Substitutions in a nanobody directed at a putative Fis-like DNA-binding protein

The surface covered by the nanobody consisted mainly of two helices and their connecting loop in a putative Fis-like DNA-binding protein from Gammaproteobacteria. Binding was never measured; all structures and outcomes described here were computed.

Target sequence: MEATQQSAKVINIDNKIPTAIPLSTQVKQAIELYFSQLNGHDAAGLHAMVIGEVEKPLLEVTLQHAGYNQTKAAKVLGLSRSTLRKKLDQYGIS

Starting nanobody: EVQLVESGGGLVQPGGSLTLSCAASGFTISGYYLAWYRQAPGKKRELVAGINSDGNTAYMDSVKGRFTISRDNAKNSVYLQMNSLRAEDTAVYYCAAAPTLFNTSESYWGQGTLVTVSS

Predicted complex (target, then binder):
Amino acid sequence: MEATQQSAKVINIDNKIPTAIPLSTQVKQAIELYFSQLNGHDAAGLHAMVIGEVEKPLLEVTLQHAGYNQTKAAKVLGLSRSTLRKKLDQYGIS
Amino acid sequence: EVQLVESGGGLVQPGGSLTLSCAASGFTISGYYLAWYRQAPGKKRELVAGINSDGNTAYMDSVKGRFTISRDNAKNSVYLQMNSLRAEDTAVYYCAAAPTLFNTSESYWGQGTLVTVSS
Repeated sequence: MEATQQSAKVINIDNKIPTAIPLSTQVKQAIELYFSQLNGHDAAGLHAMVIGEVEKPLLEVTLQHAGYNQTKAAKVLGLSRSTLRKKLDQYGIS
Repeated sequence: EVQLVESGGGLVQPGGSLTLSCAASGFTISGYYLAWYRQAPGKKRELVAGINSDGNTAYMDSVKGRFTISRDNAKNSVYLQMNSLRAEDTAVYYCAAAPTLFNTSESYWGQGTLVTVSS
């Protein structure tokens, strides 16, 4: 922890935060790698596994924002109420 | 120190069952993408099954219906239940963990456990 020194401190703990790449690029690259690791076999279950990583937290946070009012949350999400309810059941969100 | 330690491998007859376990230490698996890979002698390592942070699973098609990946975050462990084993399933099985499904190139790996399916 640097406290009071303004020296030519070799510890330039520069704030090099890696440049974020677009989410769509991250997903594309990850799925390409995923298929390459199957050695010619097909995958099963990939859609739910990938979509769930994004969709579940989206639903959780939106529901919390809406005070756990499903009608309000559905409106914010642009979903029908019945569609939201099915998704909440699918992910086990109360 | 981060470790993944596989166990449960062994010799089993065709049609038999085994349960592999992978115990993680040095980090908490909650939120992690977890996977089992296998490598047979002279063959390329291949992805067998994966499980995301929410418990959704995906499988190589040749093991779907026979193998089941599961996680127990309270025990910091991931499992592979293998049923209806065939000679083709003979391999060293590796557990892997990545912070995100969207970048598995930087995964932690276990040392492997040998599964031999033979009469």

Residues were numbered sequentially along each chain, without an antibody numbering scheme. Every substitution was made in the binder, and each mutant was built from and compared with the incumbent, the best design up to that point.

The first mutant changed asparagine 52 to valine, alanine 58 to histidine and leucine 101 to asparagine. All three original residues lay against target Met49, and Asn52, in CDR2, also hydrogen-bonded to its backbone. The mutant was predicted to bind far more weakly. No reliable complex emerged, so the lost hydrogen bond, added bulk and reduced hydrophobicity all remained possible causes.

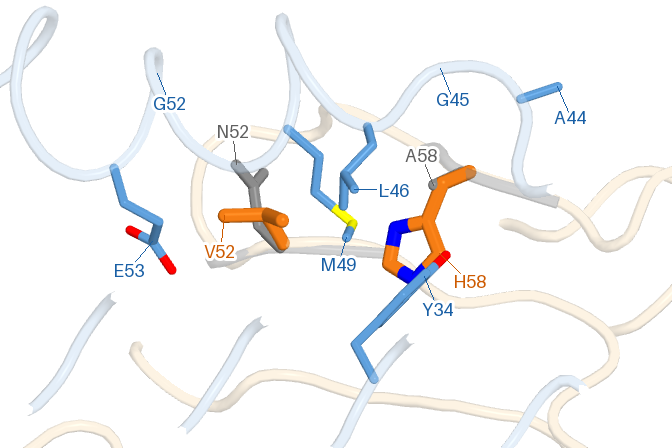
Asparagine 52 to valine and alanine 58 to histidine, overlaid on the incumbent's pose near target Gly45, Met49 and Glu53, with old side chains gray, new ones orange and target residues blue. Dashes in these pictures mark polar contacts in a single prediction; the discussion ignores those that don't recur across predictions.

The second mutant took aspartate 54 to glycine, leucine 101 to proline and serine 105 to glycine. Asp54 had formed a salt bridge with target Lys56, Leu101 had covered target Met49, Val50 and Glu53, and Ser105 had grazed target Leu33. Predicted binding was essentially unchanged, and the starting design was kept. Pro101 met target Tyr34, Met49 and Glu53, while binder Phe102 reached target Ile31. Gains and losses may have cancelled, but the salt bridge appeared dispensable.

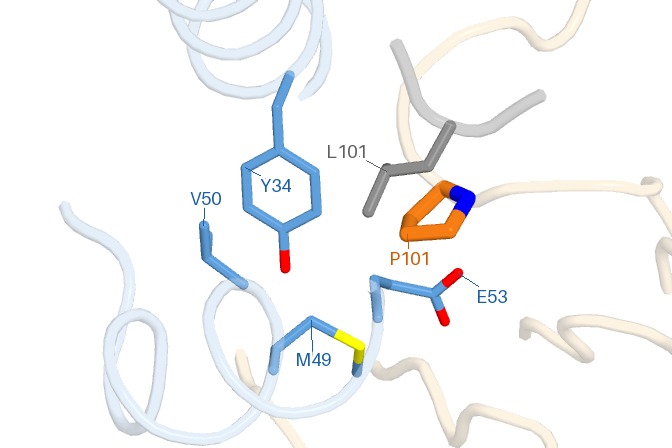
Leucine 101 to proline, with target Tyr34, Met49, Val50 and Glu53.

Tyrosine 33 to glycine, in CDR1, was then combined with leucine 101 to methionine and phenylalanine 102 to methionine, in CDR3. Tyr33 and Leu101 had rested on target Met49, and Phe102 on a patch including target Val27, Ala30 and Val50. This was expected to be a much weaker binder. It could not be placed with confidence, perhaps because two rigid aromatic rings had been withdrawn from a hydrophobic surface.

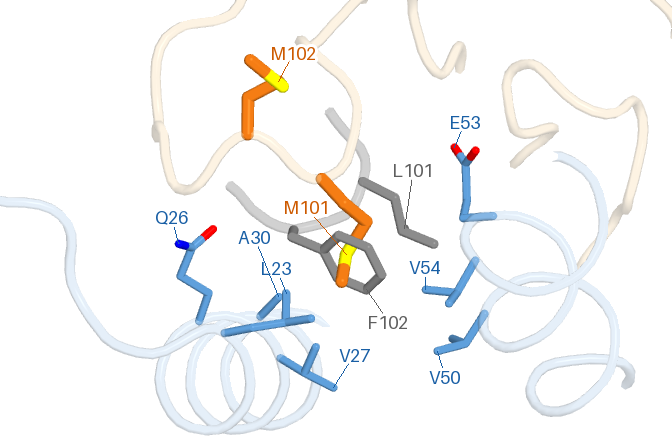
Phenylalanine 102 and leucine 101 to methionine, overlaid on the incumbent's pose near target Val27, Ala30 and Val50.

Within CDR2, another mutant changed glycine 50 to asparagine, asparagine 52 to proline and tyrosine 59 to isoleucine. Gly50 had brushed target Met49, while Asn52 and Tyr59 had hydrogen-bonded to the backbones of target Met49 and Ala44, respectively. The set was expected to hurt severely. Its binding mode was uncertain; proline may have distorted the loop, or asparagine crowded the interface.

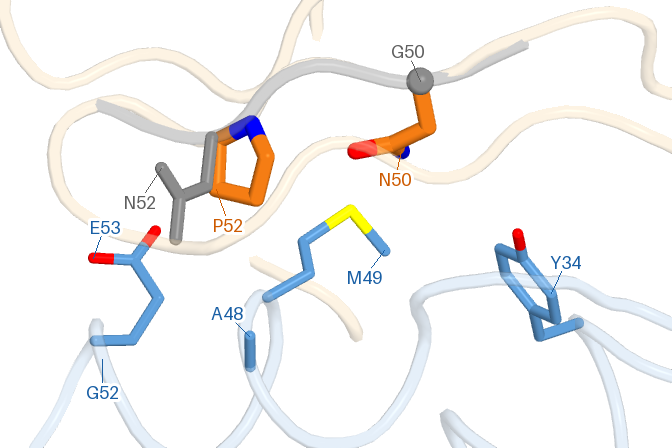
Asparagine 52 to proline and glycine 50 to asparagine, overlaid on the incumbent's pose near target Tyr34, Met49 and Glu53.

Serine 105 to phenylalanine altered a CDR3 residue just within reach of target Leu33. The mutant was predicted to bind more weakly. The ring settled against Leu33, while binder Lys44 lost its packing with target Asn39. These contacts did not clearly explain the decline.

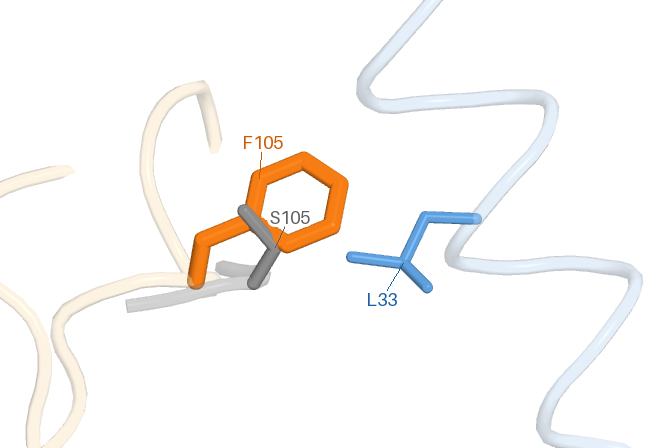
Serine 105 to phenylalanine, beside target Leu33.

Aspartate 54 to alanine replaced the CDR2 residue paired with target Lys56. This substitution was expected to help, and the mutant became the incumbent. Ala54 still lay against Lys56 and now also met target Tyr91, although binder Asn52 eased away from target Glu53. A methyl group probably suited the lysine's hydrocarbon stem and the tyrosine ring, whereas an exposed salt bridge often barely repays the cost of shedding water.

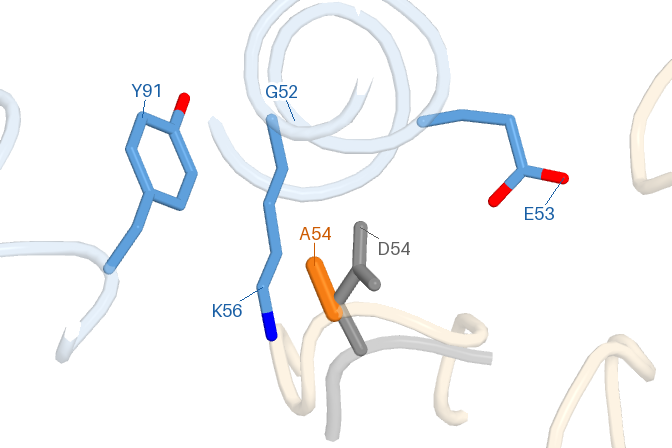
Aspartate 54 to alanine, with target Gly52, Lys56 and Tyr91.

On the Ala54 background came glycine 50 to serine, leucine 101 to isoleucine and phenylalanine 102 to asparagine. Gly50 had bordered target Met49, and both CDR3 residues had pressed on target Val50. The result was expected to be a far weaker binder. No dependable pose was found. A polar amide was a plausible mismatch for the hydrophobic site of Phe102, though its effect was not isolated.

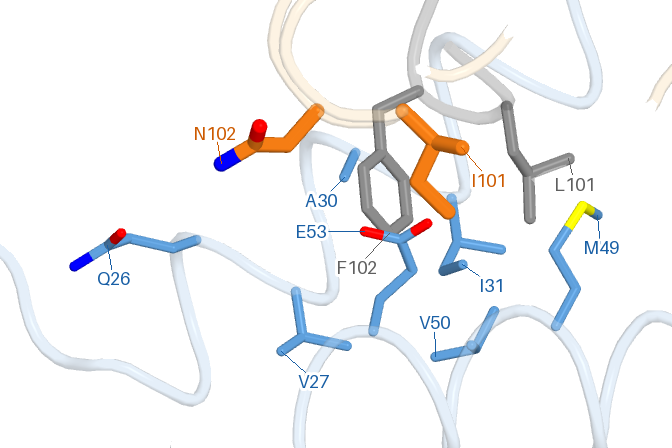
Phenylalanine 102 to asparagine and leucine 101 to isoleucine, with target Val27, Ala30, Met49 and Val50.

The next mutant carried threonine 57 to isoleucine, threonine 100 to serine and leucine 101 to phenylalanine. The threonines had made only glancing contacts, while Leu101 had sat on target Met49 and Val50. It was predicted to bind more tightly, and all three substitutions were carried forward. Phe101 kept the leucine's partners, added target Tyr34, Leu46 and Glu53, and hydrogen-bonded to Glu53 through its backbone. Ile57 and Ser100 stayed peripheral. The ring probably filled the space between the helices better, although the other substitutions may have contributed.

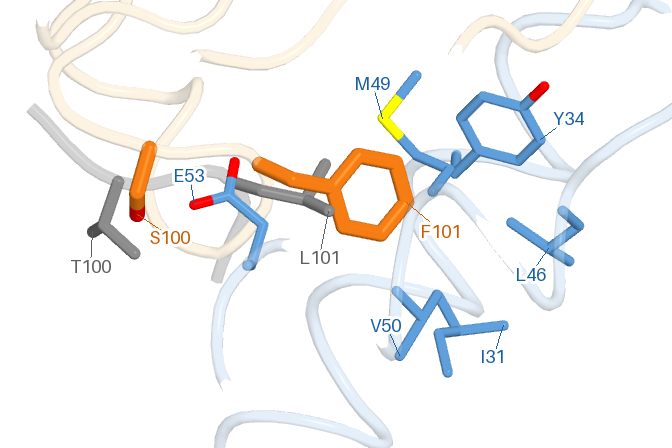
Leucine 101 to phenylalanine and threonine 100 to serine, with target Tyr34, Leu46, Met49, Val50 and Glu53.

Asparagine 56 to aspartate, phenylalanine 101 to isoleucine and threonine 104 to aspartate followed. Asn56 had touched target Ala48, Phe101 had lain between the helices, and Thr104 had skimmed target Leu33. Together they were expected to hurt greatly. Ile101 held only target Tyr34 and Met49 and lost the backbone hydrogen bond, and neither aspartate found a salt bridge. Poorer filling and unpaired charges were both likely penalties.

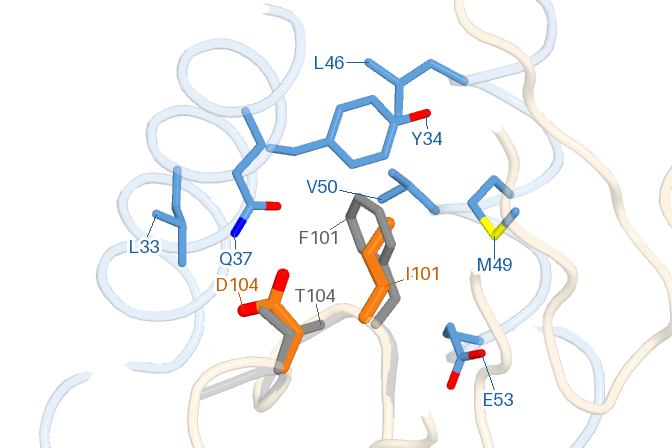
Phenylalanine 101 to isoleucine and threonine 104 to aspartate, with target Leu33, Tyr34, Gln37 and Met49.

Glycine 50 to serine was next joined by tyrosine 59 to phenylalanine and phenylalanine 101 to tyrosine. Gly50 and Phe101 had adjoined target Met49, and Tyr59 had paired with the backbone of target Ala44. This mutant was expected to be a weaker binder. Phe59 preserved that pairing and Tyr101 extended to target Ala30 and Ile31, but binder Phe102 lost Ala30, and the framework loosened from target Leu38 and Asn39. The new hydroxyl groups may have fitted poorly in largely nonpolar surroundings.

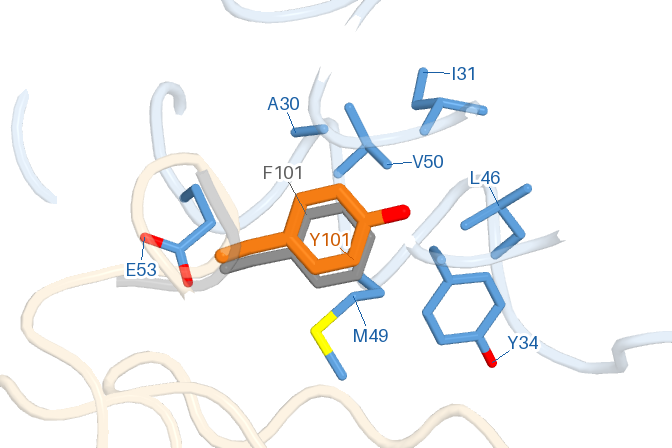
Phenylalanine 101 to tyrosine, with target Ala30, Ile31, Tyr34 and Leu46.

Alanine 58 to tyrosine enlarged a CDR2 residue seated against target Gly45 and Met49. On its own, this substitution was expected to hurt badly. Tyr58 met target Tyr34 and Leu38 instead, and the backbone hydrogen bonds from binder Tyr59 and Asp61 to target Ala44 and Asp42 disappeared. The ring apparently wedged the binder away from the target's loop.

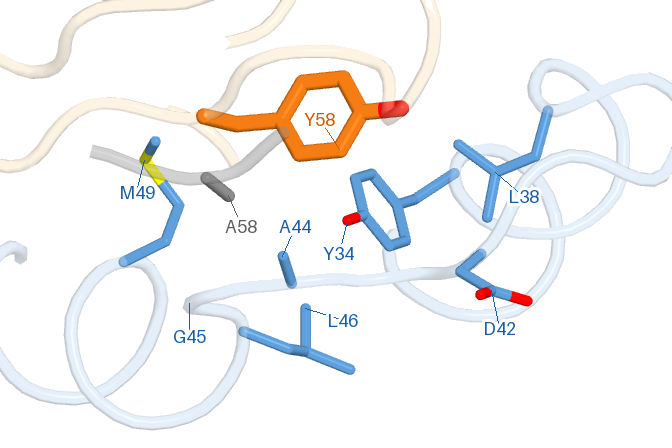
Alanine 58 to tyrosine, with target Tyr34, Leu38, Asp42, Ala44 and Gly45.

A further mutant changed tyrosine 33 to glutamate, glycine 50 to alanine and phenylalanine 101 to tyrosine, all at positions that had surrounded target Met49. It was predicted to bind much more weakly. Without a trustworthy complex, added charge and crowding around the methionine could only be suspected.

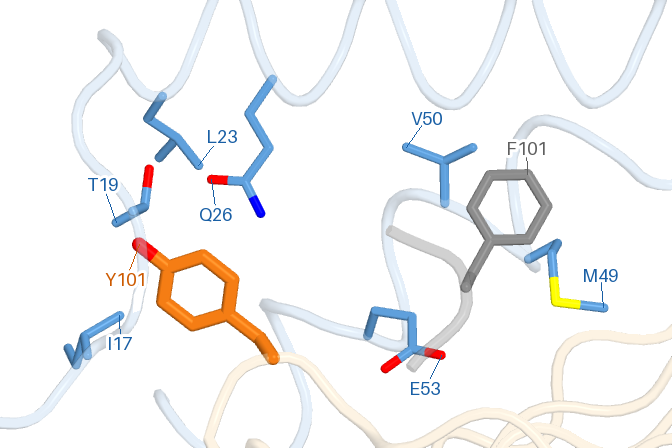
Phenylalanine 101 to tyrosine, overlaid on the incumbent's pose with target Met49, Val50 and Glu53.

Glycine 50 to tyrosine was made alone, at a site of faint contact with target Met49. A far weaker binder was predicted, and no convincing pose remained. There was probably little room for a side chain here, consistent with the declines of the mutants containing asparagine, serine or alanine at this position.

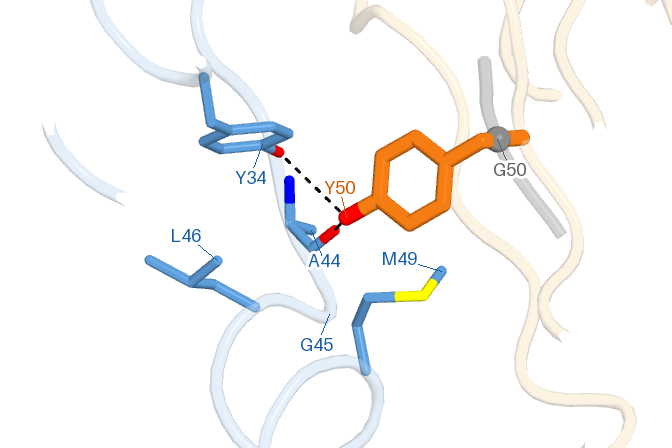
Glycine 50 to tyrosine, with target Tyr34, Gly45, Leu46 and Met49.

Serine 53 to arginine, isoleucine 57 to threonine and alanine 58 to valine were combined in CDR2. Ser53 had lightly touched target Glu53 and Lys56, Ile57 had skirted target Ala44, Gly45 and Met49, and Ala58 had nestled against the latter two. The combination was expected to hurt substantially. Arg53 gained a salt bridge with target Glu60 and Val58 added target Tyr34, so the contacts offered no direct explanation. Branched valine may have been too bulky, or Ile57 may have mattered indirectly.

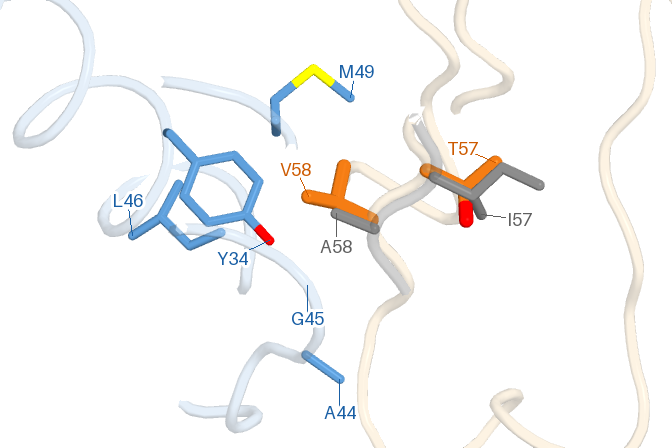
Alanine 58 to valine and isoleucine 57 to threonine, with target Tyr34, Ala44, Gly45 and Met49.

Another mutant took asparagine 56 to methionine, threonine 104 to isoleucine and serine 107 to leucine. Asn56 had leaned on target Ala48, Thr104 had grazed target Leu33, and Ser107 had lacked a consistent partner. Predicted to bind more tightly, it replaced the incumbent. Met56 spanned target Ala48 and Tyr91, Ile104 covered target Ala30, Leu33 and Tyr34, and binder Phe101 gained target Ala30 and Ile31. Leu107 made no lasting contact. Wider hydrophobic coverage was the likely benefit, though no substitution could be credited singly.

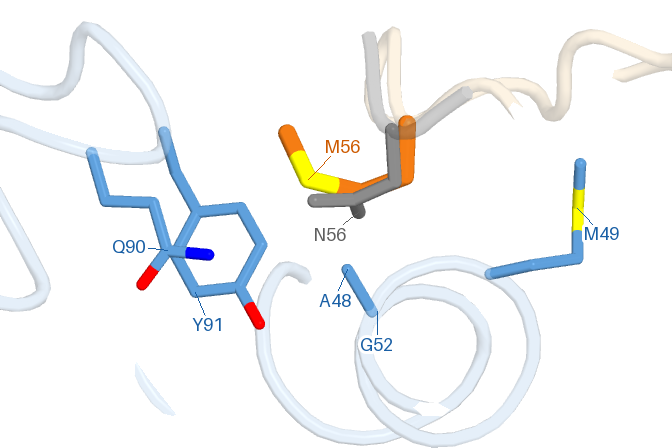
Asparagine 56 to methionine, with target Ala48, Gln90 and Tyr91.

Methionine 56 to threonine, isoleucine 57 to threonine and serine 105 to alanine were then applied. Met56 had bridged target Ala48 and Tyr91, while the other two had scarcely reached the target. This mutant was predicted to bind far more weakly. Thr56 touched target Ala48 and Met49 but fell short of Tyr91, and binder Ala54 lost target Gly52. The shorter reach may have been responsible, although both mutants that restored Thr57 fared poorly.

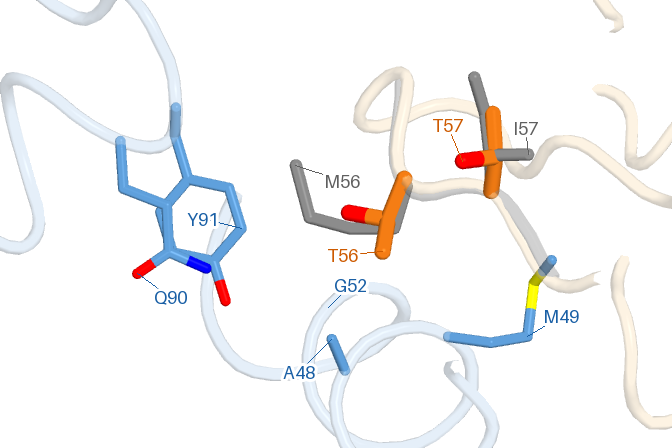
Methionine 56 and isoleucine 57 to threonine, with target Ala48, Met49, Gly52 and Tyr91.

The best design was the fifteenth mutant, which had accumulated Ala54, Met56, Ile57, Ser100, Phe101, Ile104 and Leu107. Its interface was modelled with confidence, and it was expected to be a far stronger binder than the starting nanobody.

Final nanobody: EVQLVESGGGLVQPGGSLTLSCAASGFTISGYYLAWYRQAPGKKRELVAGINSAGMIAYMDSVKGRFTISRDNAKNSVYLQMNSLRAEDTAVYYCAAAPSFFNISELYWGQGTLVTVSS

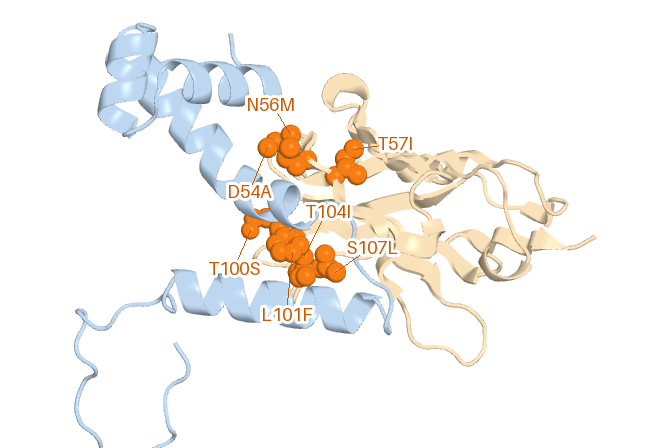
The final complex, with the target pale blue, the binder pale orange and side chains that differ from the start as orange spheres.

Overall, the predictions favored broad hydrophobic coverage of the target's helices around Ala30, Tyr34, Met49 and Val50. In the binder's CDR3, this meant phenylalanines at 101 and 102, accompanied by an aliphatic residue at 104. In CDR2, it meant a small nonpolar residue at 54 and a long one at 56, both reaching target Tyr91, and possibly isoleucine at 57. Every incumbent retained binder Tyr33 and Asn52 against target Met49, framework Tyr37 and Leu47 against target Gln37, and the backbone hydrogen bonds from binder Tyr59 and Asp61 to the target's loop.

The predictions disfavored enlarging binder Gly50 or Ala58 and placing phenylalanine at 105. Less certainly, because the substitutions came in groups, they also disfavored removing the rings at 33 and 102, putting polar groups at 101, and introducing acidic residues at 33, 56 or 104. Salt bridges brought no evident advantage, and added nonpolar bulk was favored only where the surface appeared to have room for it.